Engineer: The target is the ribosomal silencing factor RsfS: MTERLGQVLKALQNCLLTDIRIYDFRGFSPFFDFQILASAQNERQVHAAISHLQEGLVDEKIDHIEGLESSRWLLFDLGDILLHVLHKEEREYYQFEKLFIGREEIQVGDGTL

The starting nanobody, numbered sequentially, is: QVQLVESGGGSVQAGGSLRLSCVASGDTFSNYNFGWFRQAPGKEREGVAALLRLLGKGYYADSVKGRFTVSLDNAKNTVYLQMNSLKPEDTALYYCAAWPRFYIIVGNNNENYYWGQGTQVTVSA

The predicted pose of the binder on its target:
């Protein structure tokens, strides 16, 4: 587990985002090492995550943030990590976890982050 | 159901350039992500470049970073792969692929991909 994943996870928890899932893409994708899902309760919390994550990832380069005007699904391009911050209803409706079938999941809270 | 037709393949000497095109039809172009994949003889298909609509930028395998550029033209329903500084190792059958825009899955193969028939690129030393 990289220290970078630990920093991102801590920032997500400080934003009070929930249901955090980390998927290992190493060996599967030539483009990303990890993808992370996190849930927000409402659109306001989705947008509040932008400033909170920027503050919590002070040494982390955020290359791009997508979805700013749509409010229900933000994508943070952290280089080799792609972070999804989703309205809880959107996540459930589209069953986002099914996108990651066959990917190894890294357990949150096992002390290795 | 989207259909994809590639073109622009051919033979070129090392150091040369080619531009591949992929024309999409049969569904709304803006509803899809696009990618370029390649398969050399005796090897598994591998992802080369992907354009993720939600992020508005191209993503590249390490072996082609700085040499290849993926782009699109929404008016022409066309995806391009500009390949510069070609090497013999780039010789392969190149495929265009499409998948729904909310699928941010860019693996070397996926059941959700629609595929073209491929266009051959041959780079001689």
């Amino acid at each position: 587990m990289t220290e970078r994943l630990g920093q991102v996870l801590k920032a997500l928890q400080n934003c009070l985002l929930t249901d955090i899932r980390i998927y290992d893409f190493r060996g599967f994708s030539p483009f990303f090492d990890f993808q992370i899902l996190a849930s927000a309760q409402n659109e306001r919390q989705v947008h509040a995550a932008i400033s909170h994550l920027q503050e919590g990832l002070v040494d982390e380069k955020i290359d791009h943030i997508e979805g700013l005007e749509s409010s229900r699904w933000l994508l943070f391009d952290l280089g080799d990590i792609l972070l999804h911050v989703l309205h809880k209803e959107e996540r459930e409706y589209y069953q986002f976890e099914k996108l990651f079938i066959g990917r190894e999941e890294i357990q949150v809270g096992d002390g290795t982050l | 159901q989207v259909q994809l037709v590639e073109s622009g393949g051919g033979s070129v000497q090392a150091g040369g350039s080619l531009r591949l095109s992929c024309v999409a039809s049969g569904d709304t172009f803006s509803n899809y992500n696009f990618g370029w994949f390649r398969q050399a003889p005796g090897k598994e298909r591998e992802g080369v470049a992907a354009l993720l609509r939600l992020l508005g930028k191209g993503y590249y395998a390490d072996s082609v970073k700085g040499r290849f550029t993926v782009s699109l033209d929404n008016a022409k329903n066309t995806v391009y792969l500009q390949m510069n500084s070609l090497k013999p190792e780039d010789t392969a059958l190149y495929y265009c692929a499409a998948w729904p825009r909310f699928y941010i899955i860019v693996g070397n193969n996926n059941e959700n991909y629609y595929w073209g028939q491929g266009t051959q690129v041959t780079v001689s030393a």

Every structure and outcome here is a computational prediction, not an assay result.

The first step makes L55F in CDR2 and Y103N in CDR3. Leu55 touches target Leu75 and Leu82, and Tyr103 touches target Leu99. Should we expect improvement?

Analyst: No, expect no meaningful change, so the starting design stays. Phe55 adds target His64 and Asp77, while Asn103 has no steady contact. The effects may cancel, or both may be small.

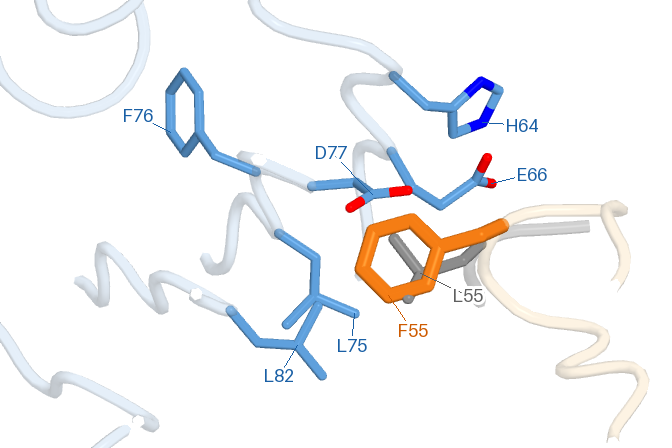
L55F near target His64, Leu75, Asp77 and Leu82, with the old side chain gray, the new orange and target residues blue. The close-ups each come from a single predicted structure, whose polar contacts are dashed; the text counts only contacts that most of the models share.

Engineer: Next come Y59N, G107K and N109T. Tyr59 packs against target Phe31, Phe32 and Asp77, hydrogen-bonding to the last. Gly107 grazes target Phe28 and Ser29, and Asn109 grazes Phe28. Stronger or weaker?

Analyst: Much weaker, by prediction. The binder cannot be placed reliably, so its contacts are uncertain. Losing the tyrosine is one plausible cause.

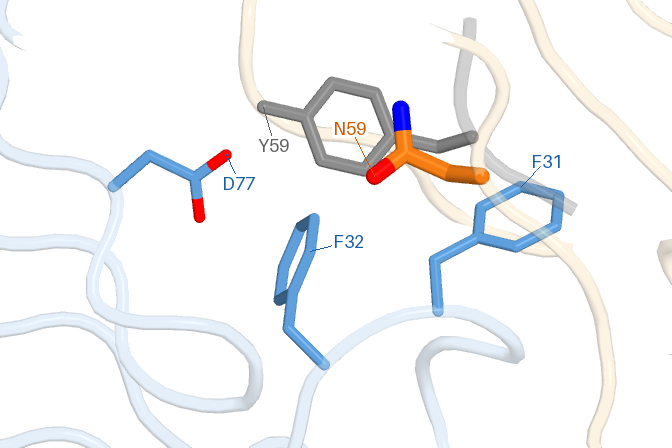
Y59N beside target Phe31, Phe32 and Asp77.

Engineer: Ile104 in CDR3 touches target Trp73, Leu75, Leu82 and His84, and its backbone bonds to Gln35. Does I104M compromise binding?

Analyst: No, it's a predicted improvement and becomes the running best. Met104 keeps Gln35, Leu82 and His84 but leaves Trp73 and Leu75. A flexible, unbranched chain may settle more easily against these strands.

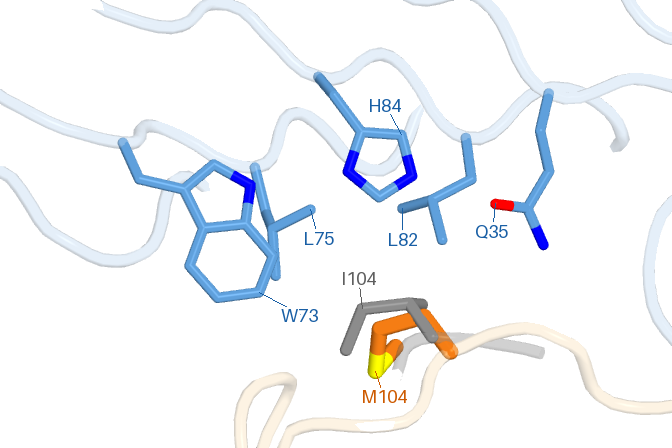
I104M among target Gln35, Trp73, Leu75, Leu82 and His84.

Engineer: Phe102 touches target Trp73, Tyr103 touches Leu99, and Ile105 touches Phe25, Phe28, Leu99 and Phe100. Could F102Y, Y103N and I105A cost some grip?

Analyst: No, the modelled grip tightens, and all three carry forward. Tyr102 meets the target's helical Tyr94 and Leu99, Asn103 only brushes Leu99, and Ala105 keeps Phe25 and Phe100. Met104 loses Leu82. Less bulk may seat the loop better, though no change earns individual credit.

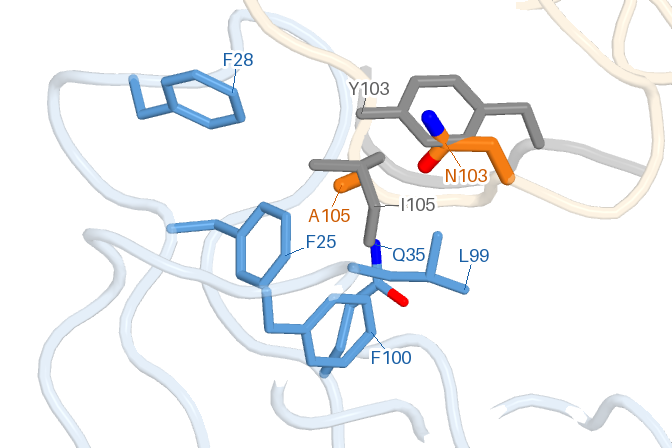
I105A and Y103N near target Phe25, Phe28, Leu99 and Phe100.

Engineer: Met104 now holds target Gln35 and His84, and Ala105 touches Phe25 and Phe100. With M104L and A105P, should we expect improvement?

Analyst: No, expect a steep decline. Leu104 adds target Trp73, Leu75 and Leu82, and Pro105 adds Leu99, but binder Asn108 loses target Pro30. Proline's rigid backbone may distort the loop despite the extra packing.

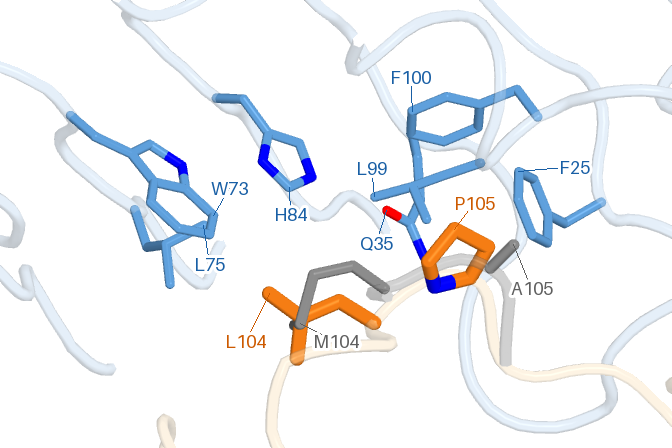
M104L and A105P near target Phe25, Trp73, His84 and Phe100.

Engineer: Tyr102 rests on target Tyr94 and Leu99. Val106 touches target Phe31, its backbone bonding to Ser29. Do Y102S and V106Y make a stronger or weaker binder?

Analyst: A far weaker one, as modelled. Ser102 touches target Trp73 and Tyr94, while Tyr106 keeps Phe31 but loses the Ser29 bond. Shrinking one side chain and crowding the target loop with the other could both hurt.

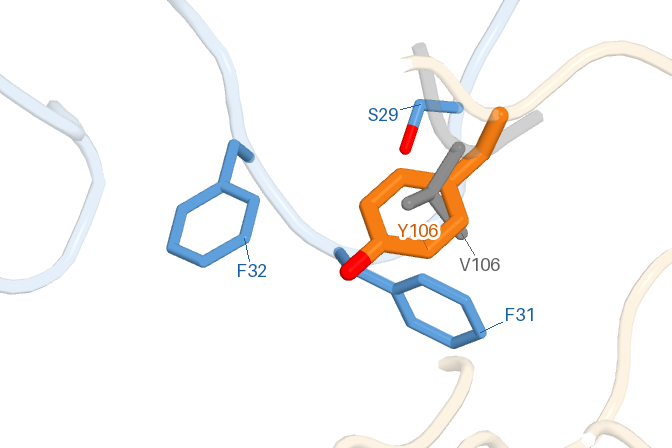
V106Y beside target Ser29, Phe31 and Phe32.

Engineer: Leu54 in CDR2 lies on target Trp73 and Leu75. Asn108 touches target Pro30 and bonds twice to Phe28's backbone. Do L54F and N108H compromise binding?

Analyst: No, the prediction matches the running best, which stays. Phe54 adds target Leu68, and His108 keeps Pro30 and the backbone-to-backbone bond. Added packing may offset the lost side-chain bond.

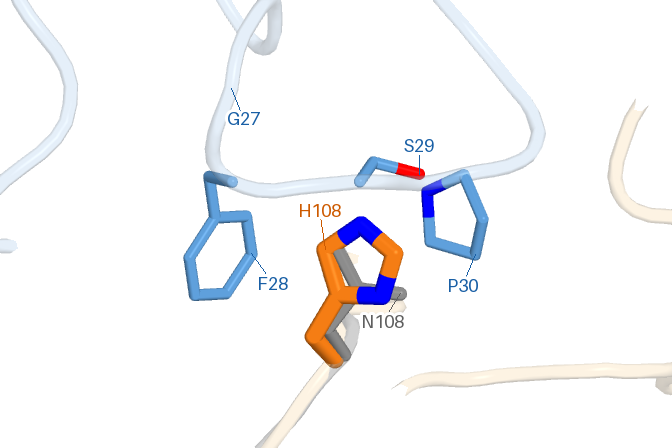
N108H near target Phe28, Ser29 and Pro30.

Engineer: Ala105 sits against target Phe25 and Phe100, and Val106 against Ser29 and Phe31. Could A105W with V106Y cost grip?

Analyst: Yes, the predicted grip loosens sharply. Both keep their partners and Trp105 adds target Arg103, but binder Asn108 loses its backbone-to-backbone bond with Phe28. Two large rings probably displace the neighbouring loop.

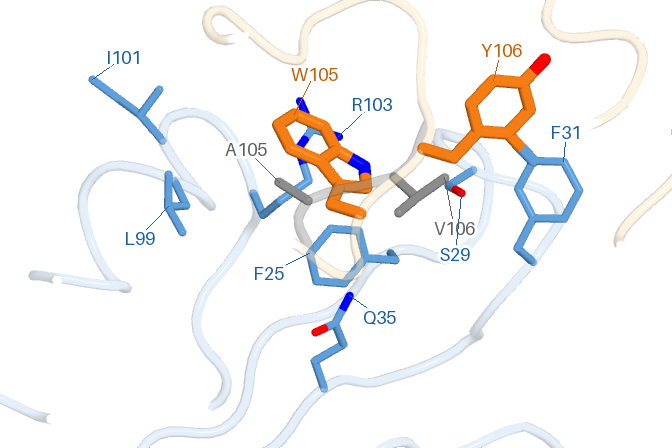
A105W and V106Y near target Phe25, Ser29, Phe31 and Arg103.

Engineer: Leu54 covers target Trp73 and Leu75. Should we expect L54W alone to improve things?

Analyst: No, expect a decline. Trp54 touches the same two residues, so the contacts don't explain it. Tryptophan may simply be too large here.

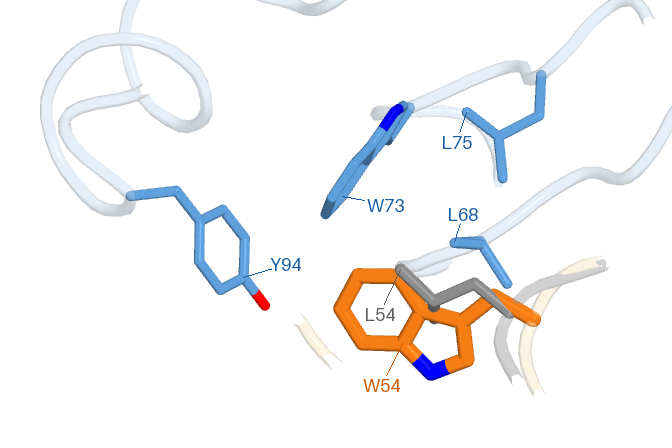
L54W near target Leu68, Trp73 and Leu75.

Engineer: Leu55 touches target Leu75 and Leu82, and its backbone now bonds to His64. Is L55Y stronger or weaker?

Analyst: Much weaker, by prediction. Tyr55 loses Leu82 and the His64 bond, reaches target Glu66 and hydrogen-bonds to Asp77, which binder Tyr59 relinquishes. Since phenylalanine seemed tolerated, the hydroxyl may be competing with Tyr59.

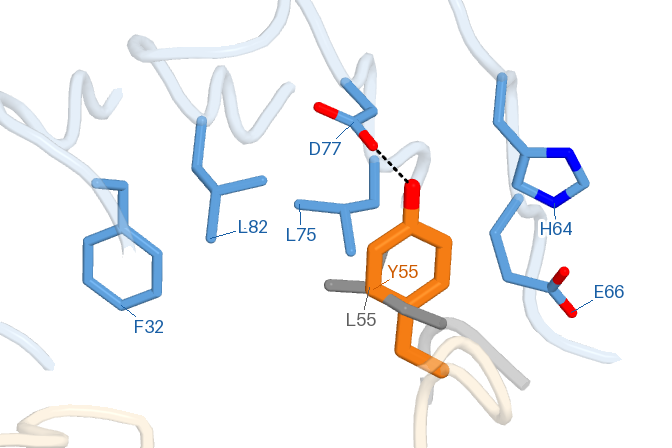
L55Y among target His64, Glu66, Leu75 and Asp77.

Engineer: Asn103 brushes target Leu99, and Val106 holds Ser29 and Phe31. Do N103M and V106L compromise binding?

Analyst: Yes, severely in the model. Met103 packs against Leu99, but Leu106 loses the Ser29 bond and only skims the target loop. That spot may need valine's compact shape.

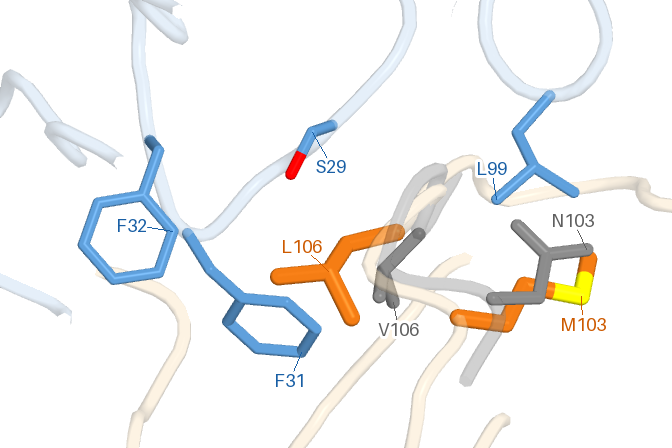
V106L and N103M near target Ser29, Phe31 and Leu99.

Engineer: Asn112 in CDR3 has no lasting target contact. Could N112G cost grip?

Analyst: No, the predicted grip stays as before, and so does the running best. Gly112 makes no steady contact either, which probably explains the tolerance.

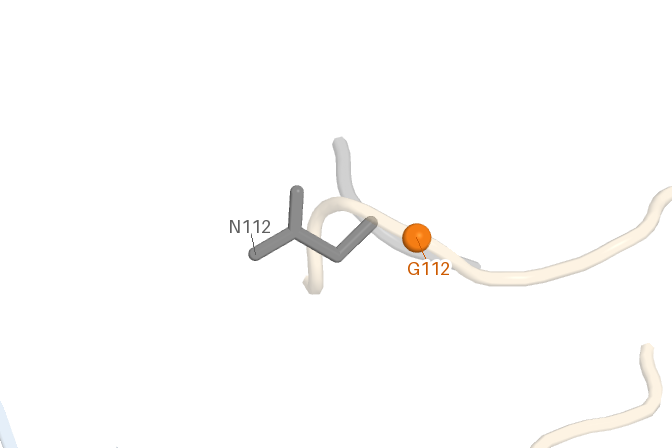
N112G, with no target residue close enough to draw.

Engineer: Asn103 only grazes target Leu99. If we introduce N103L, should we expect improvement?

Analyst: No, expect a decline. Leu103 packs against Leu99, but binder Asn108 loses target Pro30. Gaining this hydrophobic contact may shift the loop at a cost elsewhere.

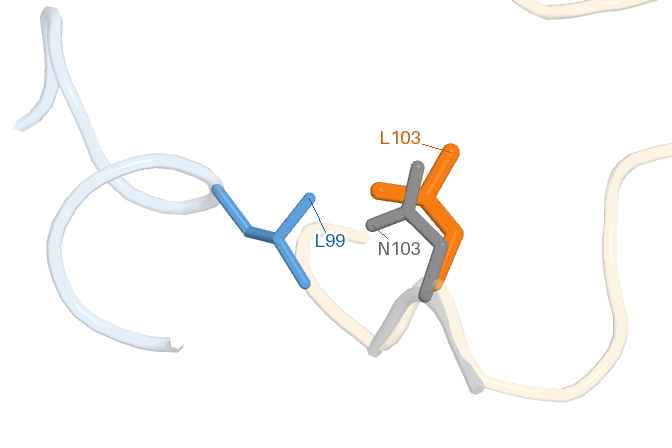
N103L beside target Leu99.

Engineer: This step combines L54D, Y102T and G107A. Leu54 touches target Trp73 and Leu75, Tyr102 touches Tyr94 and Leu99, and Gly107 skims Phe28 through Pro30. Stronger or weaker?

Analyst: Weaker, as computed. Asp54 only grazes target Leu68 and Leu75, Thr102 meets Trp73 and Tyr94, and Ala107 brushes Phe28. A charge probably suits that hydrophobic patch poorly, though the other changes may contribute.

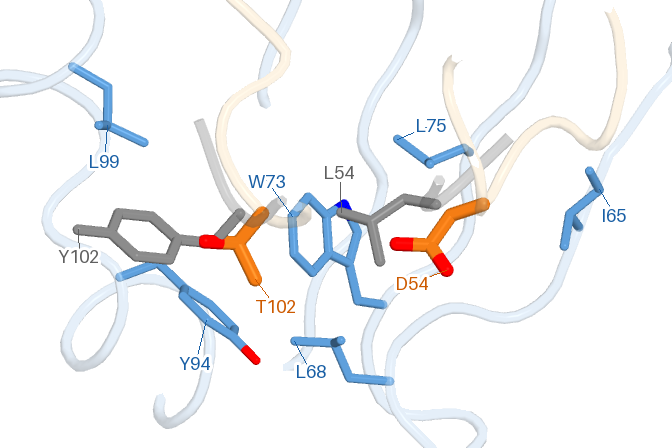
Y102T and L54D near target Leu68, Trp73, Leu75 and Tyr94.

Engineer: Tyr59 holds target Phe31, Phe32 and Asp77, Asn108 holds Phe28 and Pro30, and Asn109 grazes Phe28. Do Y59I, N108Y and N109T compromise binding?

Analyst: Yes, the prediction worsens. Ile59 loses Asp77, Tyr108 trades its side-chain bond for more packing, and Thr109 has no steady contact. Hydrophobic contact apparently cannot replace the missing hydrogen bonds.

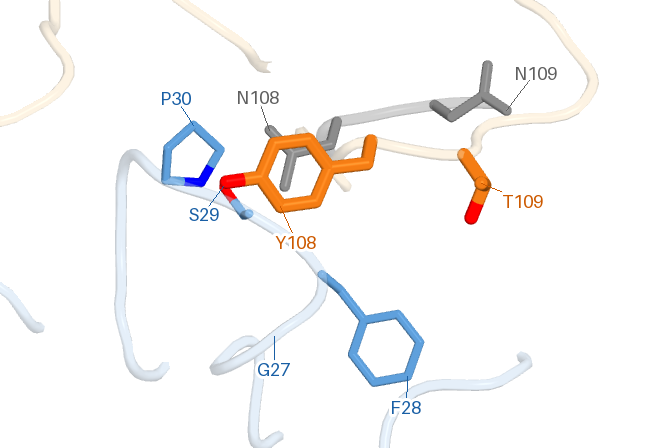
N108Y and N109T near target Phe28, Ser29 and Pro30.

Engineer: Leu52 in CDR2 touches target Phe32, as does Tyr59, which also holds Phe31 and Asp77. Could L52Y and Y59I cost grip?

Analyst: Yes, the modelled grip loosens greatly. Tyr52 loses steady contact, and Ile59 keeps only the phenylalanines. Giving up both Leu52's packing and the Asp77 bond probably undermines CDR2.

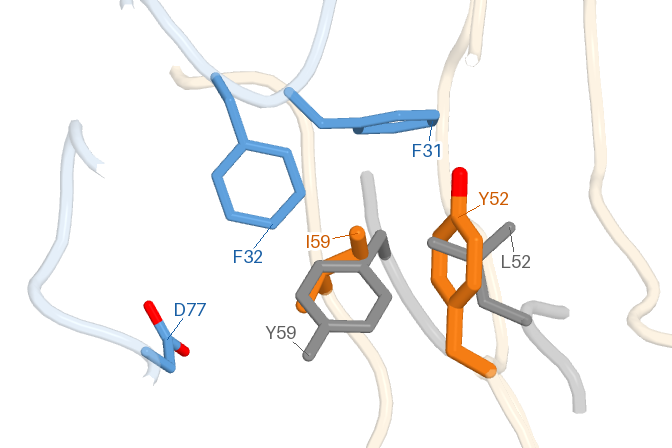
Y59I and L52Y near target Phe31, Phe32 and Asp77.

Engineer: Binder Pro100 and Arg101 in CDR3 make no steady target contact. With P100D and R101K, should we expect improvement?

Analyst: Yes, improvement is expected, and both join the running best. Neither new residue holds the target, and Ala105 loses target Phe25, so contacts don't explain the gain. Loop shape or charge might.

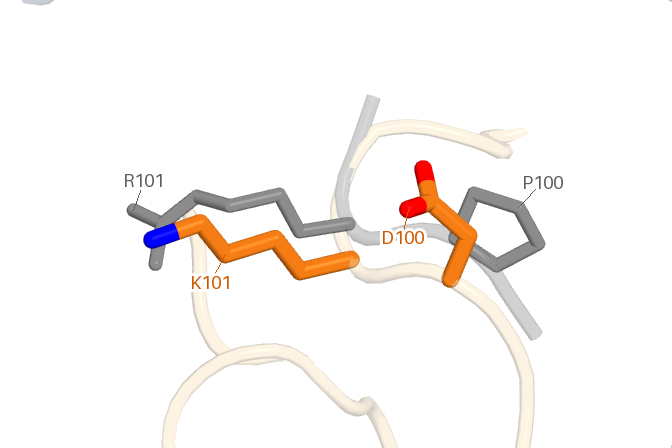
P100D and R101K, with no target residue close enough to draw.

Engineer: Tyr102 now touches target Trp73 and Tyr94, and Val106 still holds Ser29 and Phe31. Are Y102I and V106E stronger or weaker together?

Analyst: Far weaker, by prediction. Ile102 keeps both partners, but Glu106 loses the Ser29 bond. A carboxylate against target Phe31 is probably unfavorable.

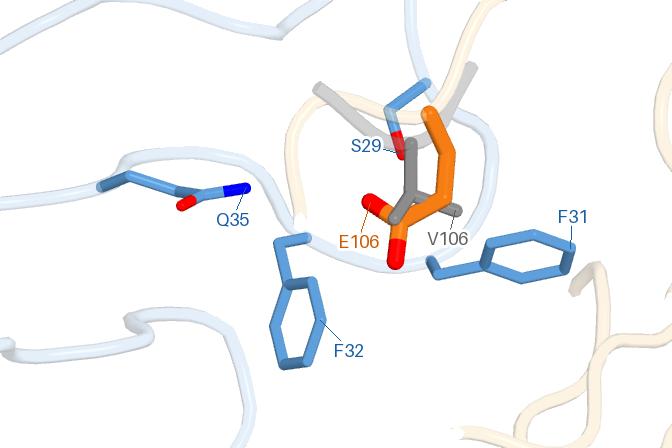
V106E near target Ser29, Phe31 and Phe32.

Engineer: Which design is best overall?

Analyst: The one carrying P100D, R101K, F102Y, Y103N, I104M and I105A. Its modelled interface is confident, and it is predicted to bind far better than the start: QVQLVESGGGSVQAGGSLRLSCVASGDTFSNYNFGWFRQAPGKEREGVAALLRLLGKGYYADSVKGRFTVSLDNAKNTVYLQMNSLKPEDTALYYCAAWDKYNMAVGNNNENYYWGQGTQVTVSA

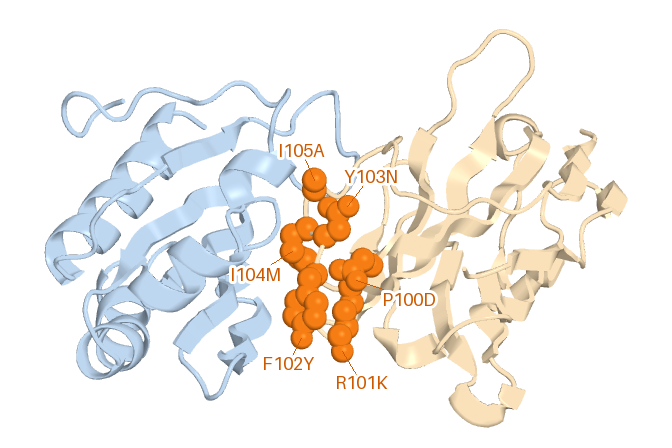
The final complex, target pale blue and binder pale orange, with changed side chains as orange spheres.

Engineer: What does this target want from a binder?

Analyst: In CDR2, the predictions favor Ala50 and Leu52 against target Phe31 and Phe32, moderately sized hydrophobic residues at 54 and 55 over Trp73, Leu75 and Leu82, and Lys57 and Tyr59 for a salt bridge and hydrogen bond to Asp77.

In CDR3, they favor Tyr102 against target Trp73 and Tyr94, polar Asn103, flexible Met104 by Gln35 and His84, and small Ala105 by Leu99 and Phe100. Val106 and Asn108 supply hydrogen bonds to the target loop at Ser29 and Phe28. Asp100 and Lys101 seem to help indirectly.

They disfavor tryptophan at 54, tyrosine at 55 and leucine at 103. Every design replacing Tyr59 or Val106, or putting proline or tryptophan at 105, also declines, though always with other changes present. On this surface, added bulk and extra contacts often accompany a worse prediction.